The target is an IS3 family transposase.

Target sequence: MLRRFDAIAPDVLWWGDITEIETGEGKLSLASVHDAFSRRVLGYAMGELHDASLVSAALKMAVAMRGGAVDGVIFHGDRGSEYTSETYNNLCGRLGVVQSMGCVGSALDNAAAESFHSTIKVEYIRRHRFTTRAEARLKIATWIVDFFNRYRRHSAADGLPPVEFERIINQKRAGARSRAQAA

Starting minibinder sequence: MTLQERFEAVKANEKVQVRVLKDEDTGVIILAVTKGTIEFYINISEGLTPKVLEKFVIMAESLIED

The predicted pose of the binder on its target:
Amino acid sequence: MLRRFDAIAPDVLWWGDITEIETGEGKLSLASVHDAFSRRVLGYAMGELHDASLVSAALKMAVAMRGGAVDGVIFHGDRGSEYTSETYNNLCGRLGVVQSMGCVGSALDNAAAESFHSTIKVEYIRRHRFTTRAEARLKIATWIVDFFNRYRRHSAADGLPPVEFERIINQKRAGARSRAQAA
Amino acid sequence: MTLQERFEAVKANEKVQVRVLKDEDTGVIILAVTKGTIEFYINISEGLTPKVLEKFVIMAESLIED
């Protein structure tokens, strides 16, 4: 069944999420930012505190991945204090990101959470015992950048991995932009 | 400042640690920056191009400012 609320292109709608990982040294929090269209994880940061600094770092990485500024991409996170802080709201404004709340979240939960959140928890985190935070950081970062983004296929991305799906879409868009820049 | 000068300043900054890490199981090479308990990584397995380095430096400078 096709979802009515799916984004129709990259950089229309981004989803933010926070996941906790247990290690032998204590908890590690992972903040992530996903593209709703491609399912690609664009940004992530890991830290011991579940706070506004962590989610801000993940957003900064996502925007940096897209070149340092975006043109009005809608960001949806949960309604927790991390995403509603004045600091985070000001950061979004500076970066060209528009925060969204409410009913967009319920539609996005079906798309983004099932694509990344449940995948990393079920397929990786629950299957591993991390002795240290340093081990967890490296293994999780590697799993995101190597497996999830480059190899894990998603029906919502035409059965392709996120990076390849974006490459195909971006070739069409980059061709148009390249001709315009050369002019 | 040039991008290289900014990167050297990040590496010299006492608030952060910059490291190159390798996941032995996959061969993935990662450039990481850590401040306190907050850390983010960028994949450099295919090289540390100017575009990748700039992304890393922007993120690291933001971390230093916090």
């Amino acid at each position: 069944m096709l979802r009515r609320f799916d984004a129709i292109a990259p950089d229309v709608l981004w989803w933010g999420d926070i996941t906790e990982i247990e290690t032998g040294e204590g908890k590690l929090s992972l903040a992530s930012v996903h593209d709703a269209f491609s399912r690609r994880v664009l940004g992530y940061a890991m830290g011991e505190l579940h706070d506004a600094s962590l989610v801000s770092a993940a957003l900064k990485m996502a925007v940096a991945m897209r070149g340092g500024a975006v043109d009005g991409v809608i960001f949806h996170g949960d309604r927790g204090s991390e995403y509603t802080s004045e600091t985070y709201n000001n950061l979004c404004g500076r970066l060209g990101v528009v925060q969204s709340m409410g009913c967009v979240g319920s539609a996005l939960d079906n798309a983004a959470a099932e694509s990344f959140h449940s995948t990393i928890k079920v397929e990786y985190i629950r299957r591993h015992r991390f002795t240290t935070r340093a081990e967890a950081r490296l293994k999780i970062a590697t799993w995101i950048v190597d497996f999830f983004n480059r190899y894990r296929r998603h029906s919502a991305a035409d059965g392709l991995p996120p990076v390849e799906f974006e490459r195909i879409i971006n070739q069409k868009r980059a061709g148009a932009r390249s001709r315009a820049q050369a002019a | 400042m040039t991008l290289q000068e900014r990167f050297e300043a990040v590496k010299a900054n006492e608030k952060v640690q910059v490291r190159v890490l390798k996941d032995e199981d996959t061969g993935v090479i990662i450039l990481a920056v850590t401040k306190g308990t907050i850390e983010f990584y960028i994949n450099i397995s295919e090289g540390l191009t100017p575009k990748v380095l700039e992304k890393f430096v922007i993120m690291a400078e933001s971390l230093i400012e916090d």

Every structure and every gain, loss or tie described here is computed, not measured.

Step 1. The binder's Lys55, in its second helix, rests against the target's Met65. Where does the Lys55→His variant stand in predicted binding relative to the incumbent, the best design so far, which here is the starting one?

Prediction: About level, so the incumbent stays. His55 only grazes the target's Ala64 and Met65, which suggests that the lysine's closer contact contributes little.

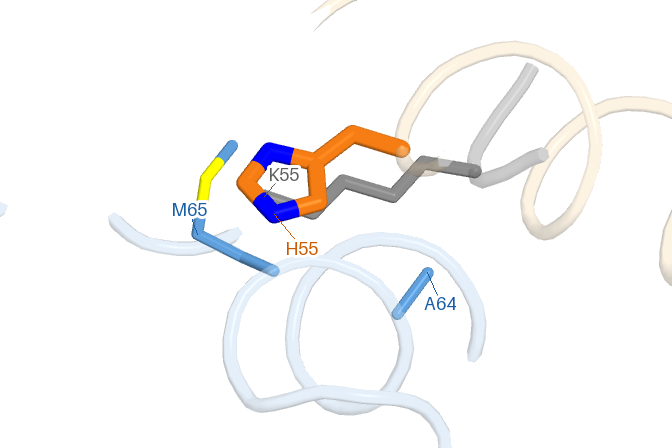
Lys55→His, with the old side chain in gray, the new one in orange and the target's Ala64 and Met65 in blue. The close-ups each come from a single predicted structure, whose polar contacts are dashed; a bond that most other predictions lack is treated as absent in the text.

Step 2. In the same binder helix, Met59 lies against the target's Met61. Does Met59→Ile disrupt the modelled association with the target?

Prediction: No, association is essentially unaffected, and the mutation is not kept. Ile59 still meets Met61 and also reaches the target's Ala64. One hydrophobic side chain seems to serve about as well as the other.

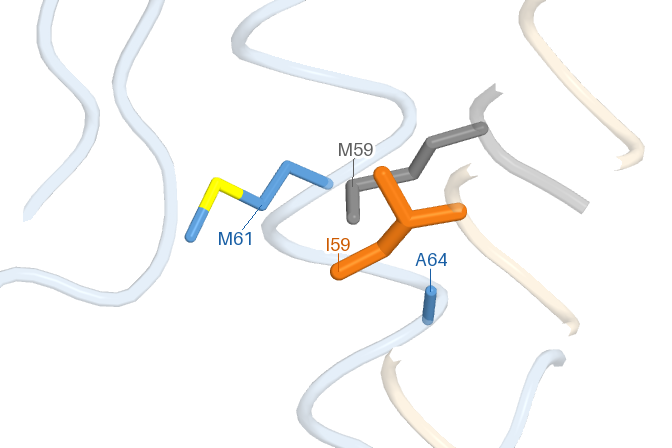
Met59→Ile beside the target's Met61 and Ala64.

Step 3. Glu39, in the binder's third strand, pairs backbone to backbone with the target's Met46 and lies against its Arg137, forming a salt bridge. The binder's Met59 touches the target's Met61. Does Glu39→Lys + Met59→Leu push the expected affinity up or down?

Prediction: Down, and the incumbent stands. The variant cannot be placed reliably on the target, so its contacts are unknown. Putting a positive charge beside Arg137 is a plausible cause, though the two mutations are not tested separately.

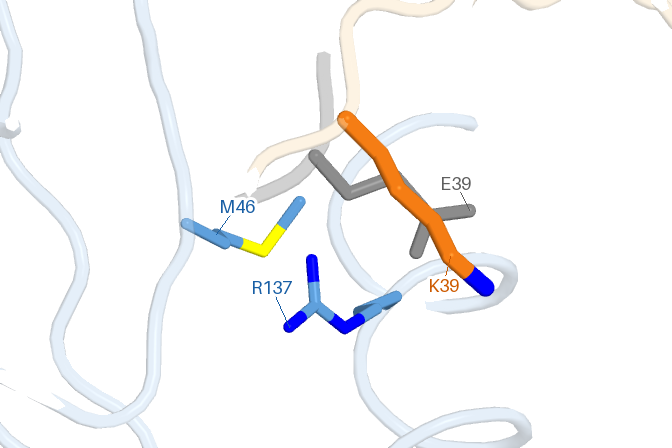
Glu39→Lys with the target's Met46 and Arg137.

Step 4. The binder's Ile38, in the third strand, touches the target's Ser53, and its last residue, Asp66, forms a salt bridge with the target's Lys60. Does Ile38→Trp + Asp66→Lys weaken or strengthen the predicted association?

Prediction: It weakens it, and neither mutation is kept. No trustworthy bound arrangement emerges. Tryptophan may be too bulky for the site, and the new lysine may repel Lys60. Either or both could be responsible.

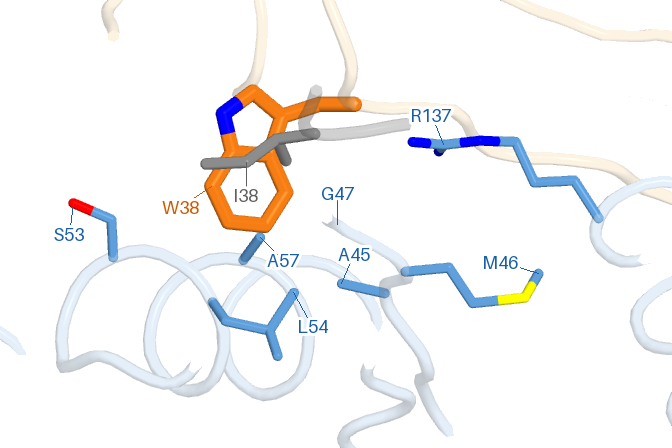
Ile38→Trp among target residues including Met46, Ser53, Leu54 and Ala57.

Step 5. The binder's loop residue Thr37 touches the target's Glu48 and hydrogen-bonds through its backbone to the target's Arg137. Ser62, in the binder's second helix, meets the target's Lys60. Where does Thr37→Leu + Ser62→Tyr stand against the incumbent in computed binding?

Prediction: Roughly level, so the pair is set aside. Leu37 keeps the backbone bond but leaves Glu48, while Tyr62 spreads over the target's Lys60, Ala64 and Leu95. Both changes may be minor, or they may cancel.

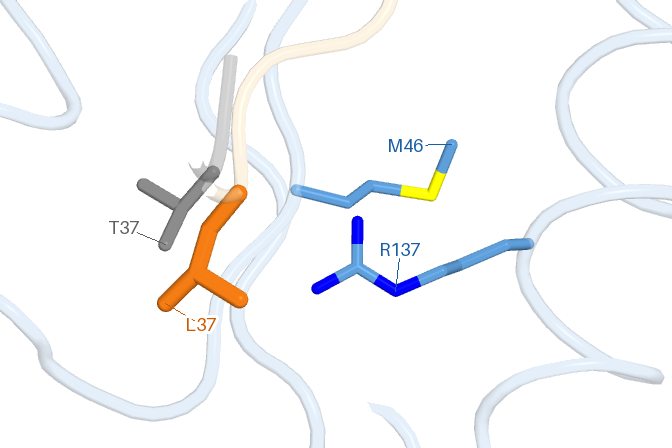
Thr37→Leu near the target's Met46 and Arg137, with the old binder overlaid on the new pose.

Step 6. Ile30, in the binder's second strand, sits against Ala141 and Thr142 of a target helix. Tyr41, in the binder's third strand, touches the target's Arg137 and Ala141 and makes a backbone hydrogen bond to its Tyr44. Does Ile30→Phe + Tyr41→Ser disrupt the modelled association?

Prediction: No, association is strongly promoted, and this variant becomes the incumbent. Phe30 covers the target's Leu138, Ala141, Thr142 and Val145. Ser41 keeps the backbone bond and adds a side-chain hydrogen bond to Tyr44. Among nearby shifts, the binder's Asp23 takes over from its Leu21 against Leu138, and its Ile38 reaches the target's Leu54. The phenyl ring probably covers this largely nonpolar helix face better, perhaps using room the tyrosine vacates, but the credit belongs to the pair.

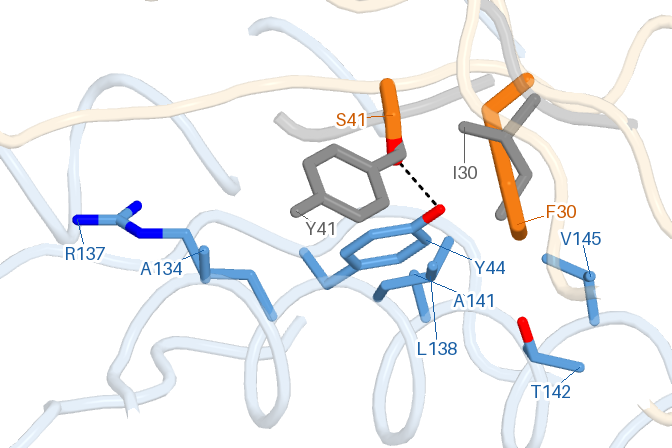
Ile30→Phe + Tyr41→Ser with target residues including Tyr44, Leu138, Ala141, Thr142 and Val145.

Step 7. Ile42, in the binder's third strand, only brushes the target's Met65. In your opinion, does Ile42→His move the predicted affinity up or down?

Prediction: Neither direction, it seems, and Ile42 stays. His42 sits more closely against Met65, but the added contact brings no evident benefit.

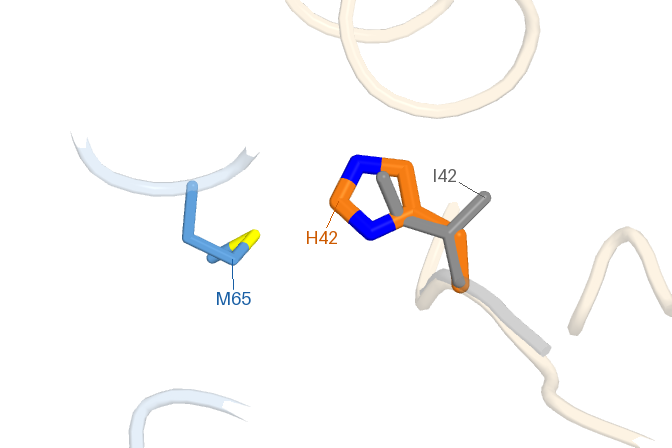
Ile42→His next to the target's Met65.

Step 8. In the incumbent, the third strand's Phe40 leans on the target's Met61. Does Phe40→Asn weaken or strengthen the computed association?

Prediction: It strengthens it greatly, and Asn40 is carried forward. Its side chain hydrogen-bonds to the backbone of the target's Tyr44. The binder's Ile42 and Ile58 now meet the target's Met65 and Gly68 respectively, while its Met59 leaves the target's Ala57 and Lys60. A small polar group likely suits the edge of the target's strand better than a large ring, which cannot satisfy backbone groups and may hold the surfaces apart.

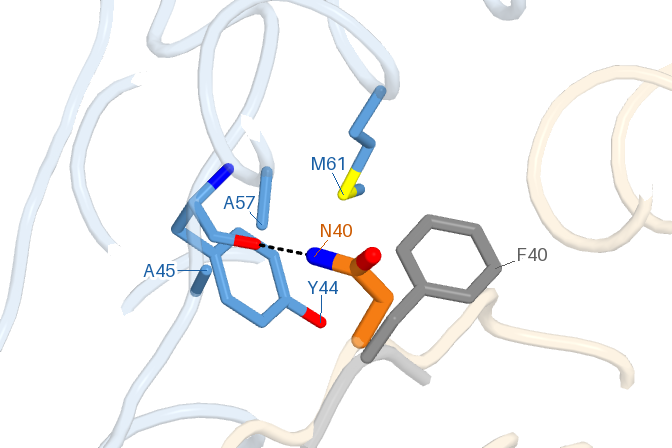
Phe40→Asn with the target's Tyr44, Ala45, Ala57 and Met61.

Step 9. Asp23, in the binder's first strand, touches the target's Leu138, forms a salt bridge with its Lys139 and hydrogen-bonds to its Thr142. The binder's Ser41 bonds to the target's Tyr44, and its Met59 touches the target's Met61. Where does Asp23→Lys + Ser41→Leu + Met59→Asn stand relative to the incumbent in predicted binding?

Prediction: Ahead, and all three mutations are kept. Lys23 lies along the same target residues without the polar bonds, and the binder's Asp25 also loses its salt bridge to Lys139. Leu41 keeps the backbone bond to Tyr44 and trades the side-chain bond for contact with the target's Ala141. Asn59 stays against Met61 and bonds to its backbone, while the binder's Glu39 regains its salt bridge with the target's Arg137. The new packing and bonds apparently outweigh the losses, though no single mutation can be credited.

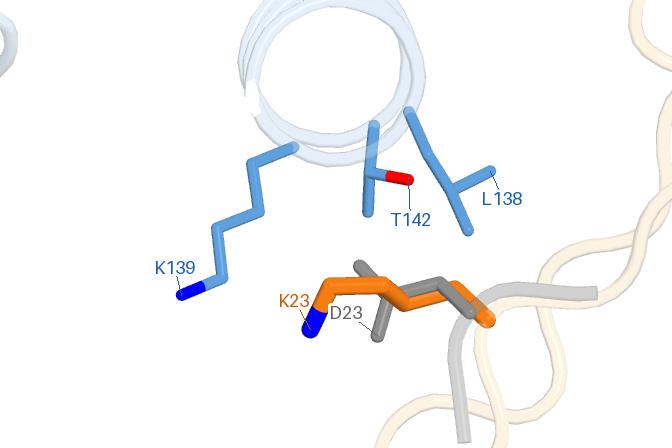
Asp23→Lys with the target's Leu138, Lys139 and Thr142.

Step 10. The binder's Thr37 touches the target's Glu48 and bonds to that residue's backbone, as well as to the target's Arg137. The binder's Asn43, in the third strand, and Lys55 touch the target's Val145 and Met65 respectively. Does Thr37→Ser + Asn43→Ile + Lys55→Gln disrupt the modelled association?

Prediction: Yes, severely, and the incumbent stands. Ser37 keeps only its backbone bond to Arg137. Ile43 adds contact with the target's Asp146, while Gln55 adds the target's Ala64 and a bond to the Met65 backbone. However, the binder's Thr26 and Val28 both leave the target's Thr142, and Val28 leaves Asp146 too. The cost may lie there or at Glu48, and it cannot be assigned to one mutation.

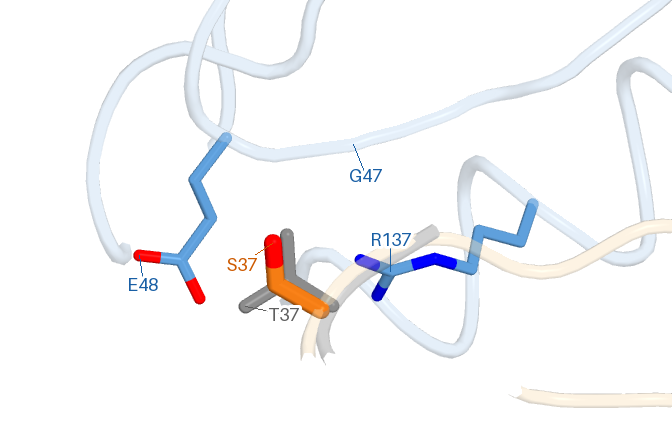
Thr37→Ser with the target's Gly47, Glu48 and Arg137.

Step 11. The binder's Glu39 pairs with the backbone of the target's Met46 and forms a salt bridge with the target's Arg137. Does Glu39→Pro push the expected affinity up or down?

Prediction: Far down, so Glu39 stays. No dependable model of the complex results. Proline has neither a backbone NH to donate nor a negative charge, and it fits strands poorly, so it probably spoils both the pairing and the salt bridge.

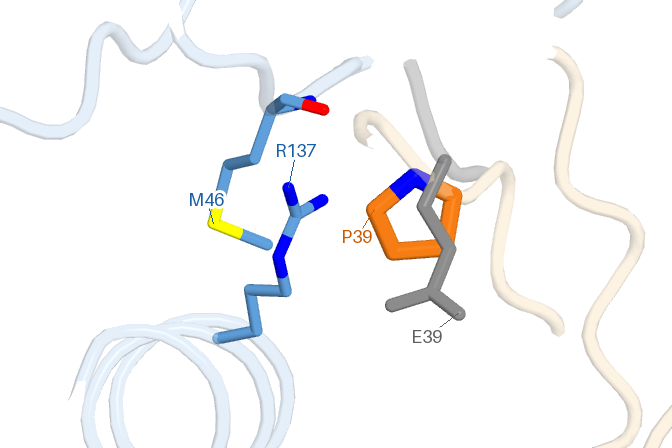
Glu39→Pro with the target's Met46 and Arg137, the variant overlaid on the earlier design's pose.

Step 12. The binder's Ser62 touches the target's Lys60 and makes a backbone hydrogen bond to it. Does Ser62→Leu weaken or strengthen the predicted association?

Prediction: It does neither, and is not kept. Leu62 preserves those interactions and reaches the target's Leu95. The binder's Asn40 switches its hydrogen bond from the target's Tyr44 to the backbone of the target's Ala57, and the binder's Asn59 loses its bond to the target's Met61. As with tyrosine in step 5, reaching Leu95 brings no apparent net gain.

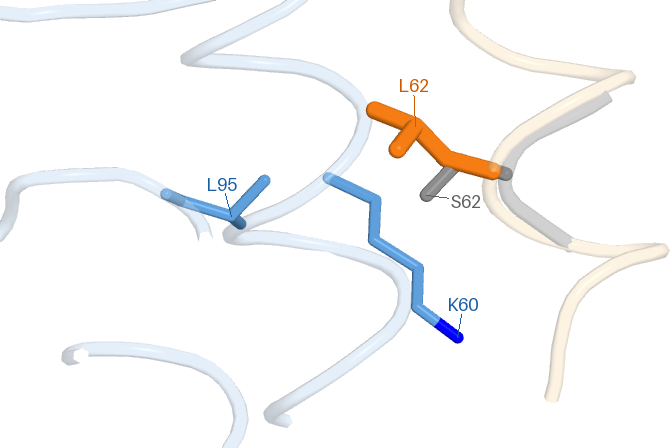
Ser62→Leu with the target's Lys60 and Leu95.

Step 13. The binder's Leu41 rests on the target's Ala141 and bonds through its backbone to the target's Tyr44. Where does the Leu41→Asp variant stand in computed binding?

Prediction: Behind the incumbent, which keeps Leu41. Asp41 touches Tyr44 and hydrogen-bonds to it, but the backbone bond and the Ala141 contact are gone, as is the salt bridge from the binder's Glu39 to the target's Arg137. Tyrosine, serine and leucine all keep that backbone bond, so the trouble is plausibly a charge in a partly buried site that unsettles the strand.

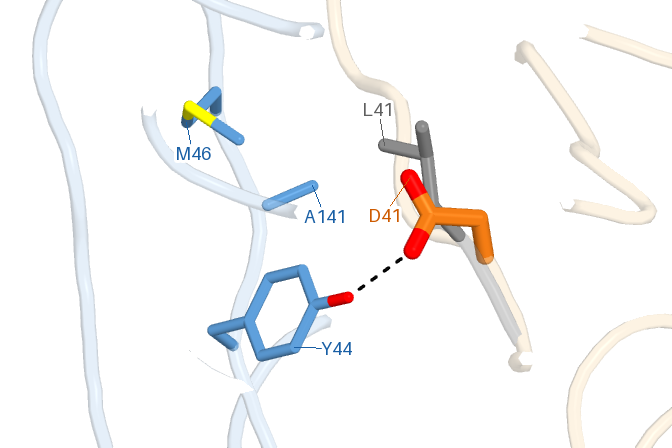
Leu41→Asp with the target's Tyr44, Met46 and Ala141.

Step 14. The binder's Asn40 bonds to the backbone of the target's Tyr44 and touches the target's Met61. Does Asn40→Trp disrupt the modelled association?

Prediction: Yes, by a large margin, and Asn40 stays. Trp40 meets the target's Ala45 and keeps neither interaction. The binder also loses its Glu39 salt bridge, and its Ile42 and Ile58 part from the target's Met61 and Gly68. Together with step 8, this suggests that large aromatic rings fit poorly here.

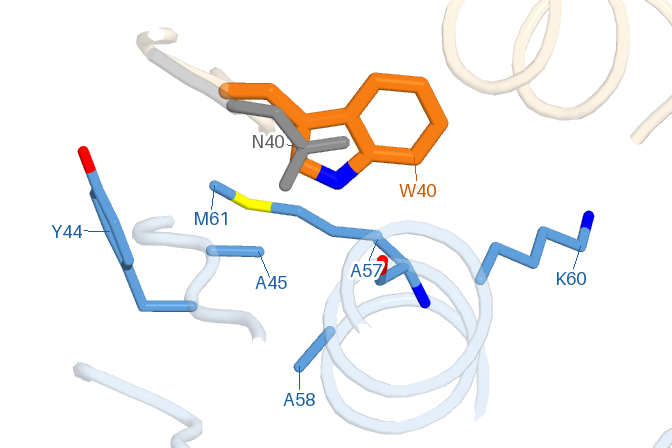
Asn40→Trp among target residues including Tyr44, Ala45, Ala57 and Met61.

Step 15. Thr26, in the loop between the binder's first two strands, touches the target's Thr142. Would you expect Thr26→Ser to move the predicted affinity up or down?

Prediction: Neither way, it seems, and the incumbent stays. Ser26 only skims the target's Thr142 and Asp146, so the threonine's methyl group appears to matter little.

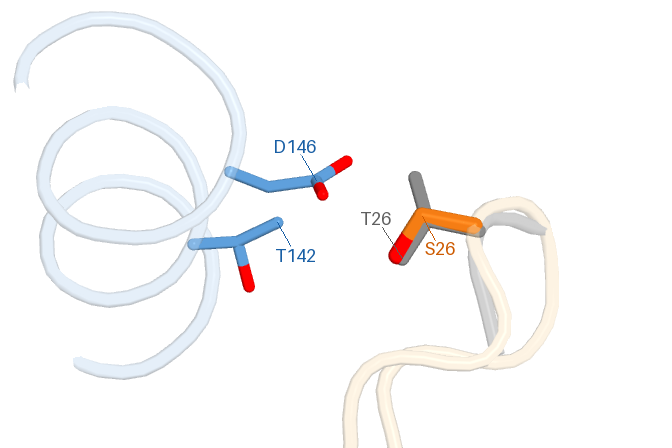
Thr26→Ser with the target's Thr142 and Asp146.

The best design overall is the incumbent from step 9, predicted to bind far better than the start. It differs from the start by Asp23→Lys + Ile30→Phe + Phe40→Asn + Tyr41→Leu + Met59→Asn.

Final sequence: MTLQERFEAVKANEKVQVRVLKKEDTGVIFLAVTKGTIENLINISEGLTPKVLEKFVINAESLIED

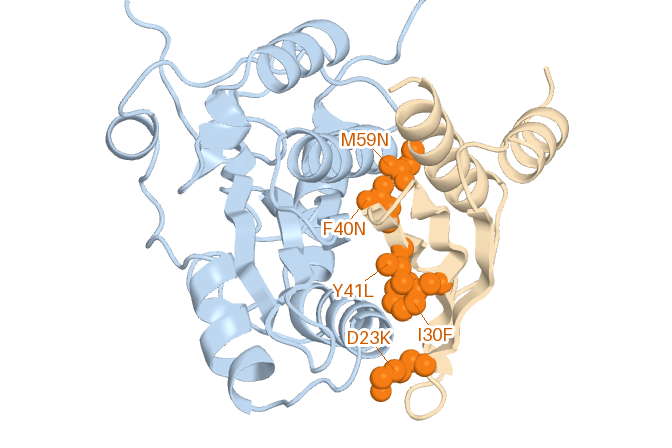
The whole final complex, with the target in pale blue, the binder in pale orange and the side chains that differ from the start as orange spheres.

The predictions favor a binder whose third strand pairs with the target's strand from Tyr44 to Met46. Along that binder strand they favor glutamate at 39, facing the target's Arg137, a small polar asparagine at 40 that can bond to target backbone, and an uncharged residue such as leucine or serine at 41. Against the target helix from Leu138 to Val145, the best designs place phenylalanine at binder position 30, with Val28 alongside. Phe30, Lys23 and Asn59 are each supported only in combination with other mutations.

Binder positions 26, 42, 55, 59 and 62 tolerate the single substitutions tried, and extra contact there does not by itself improve predicted binding. The predictions argue against proline at 39, large aromatic rings at 40 and aspartate at 41. Less certainly, because the mutations come in groups, they disfavor lysines facing the target's Arg137 or Lys60, tryptophan at binder position 38, and changes that draw the binder away from the target's Glu48 and Thr142.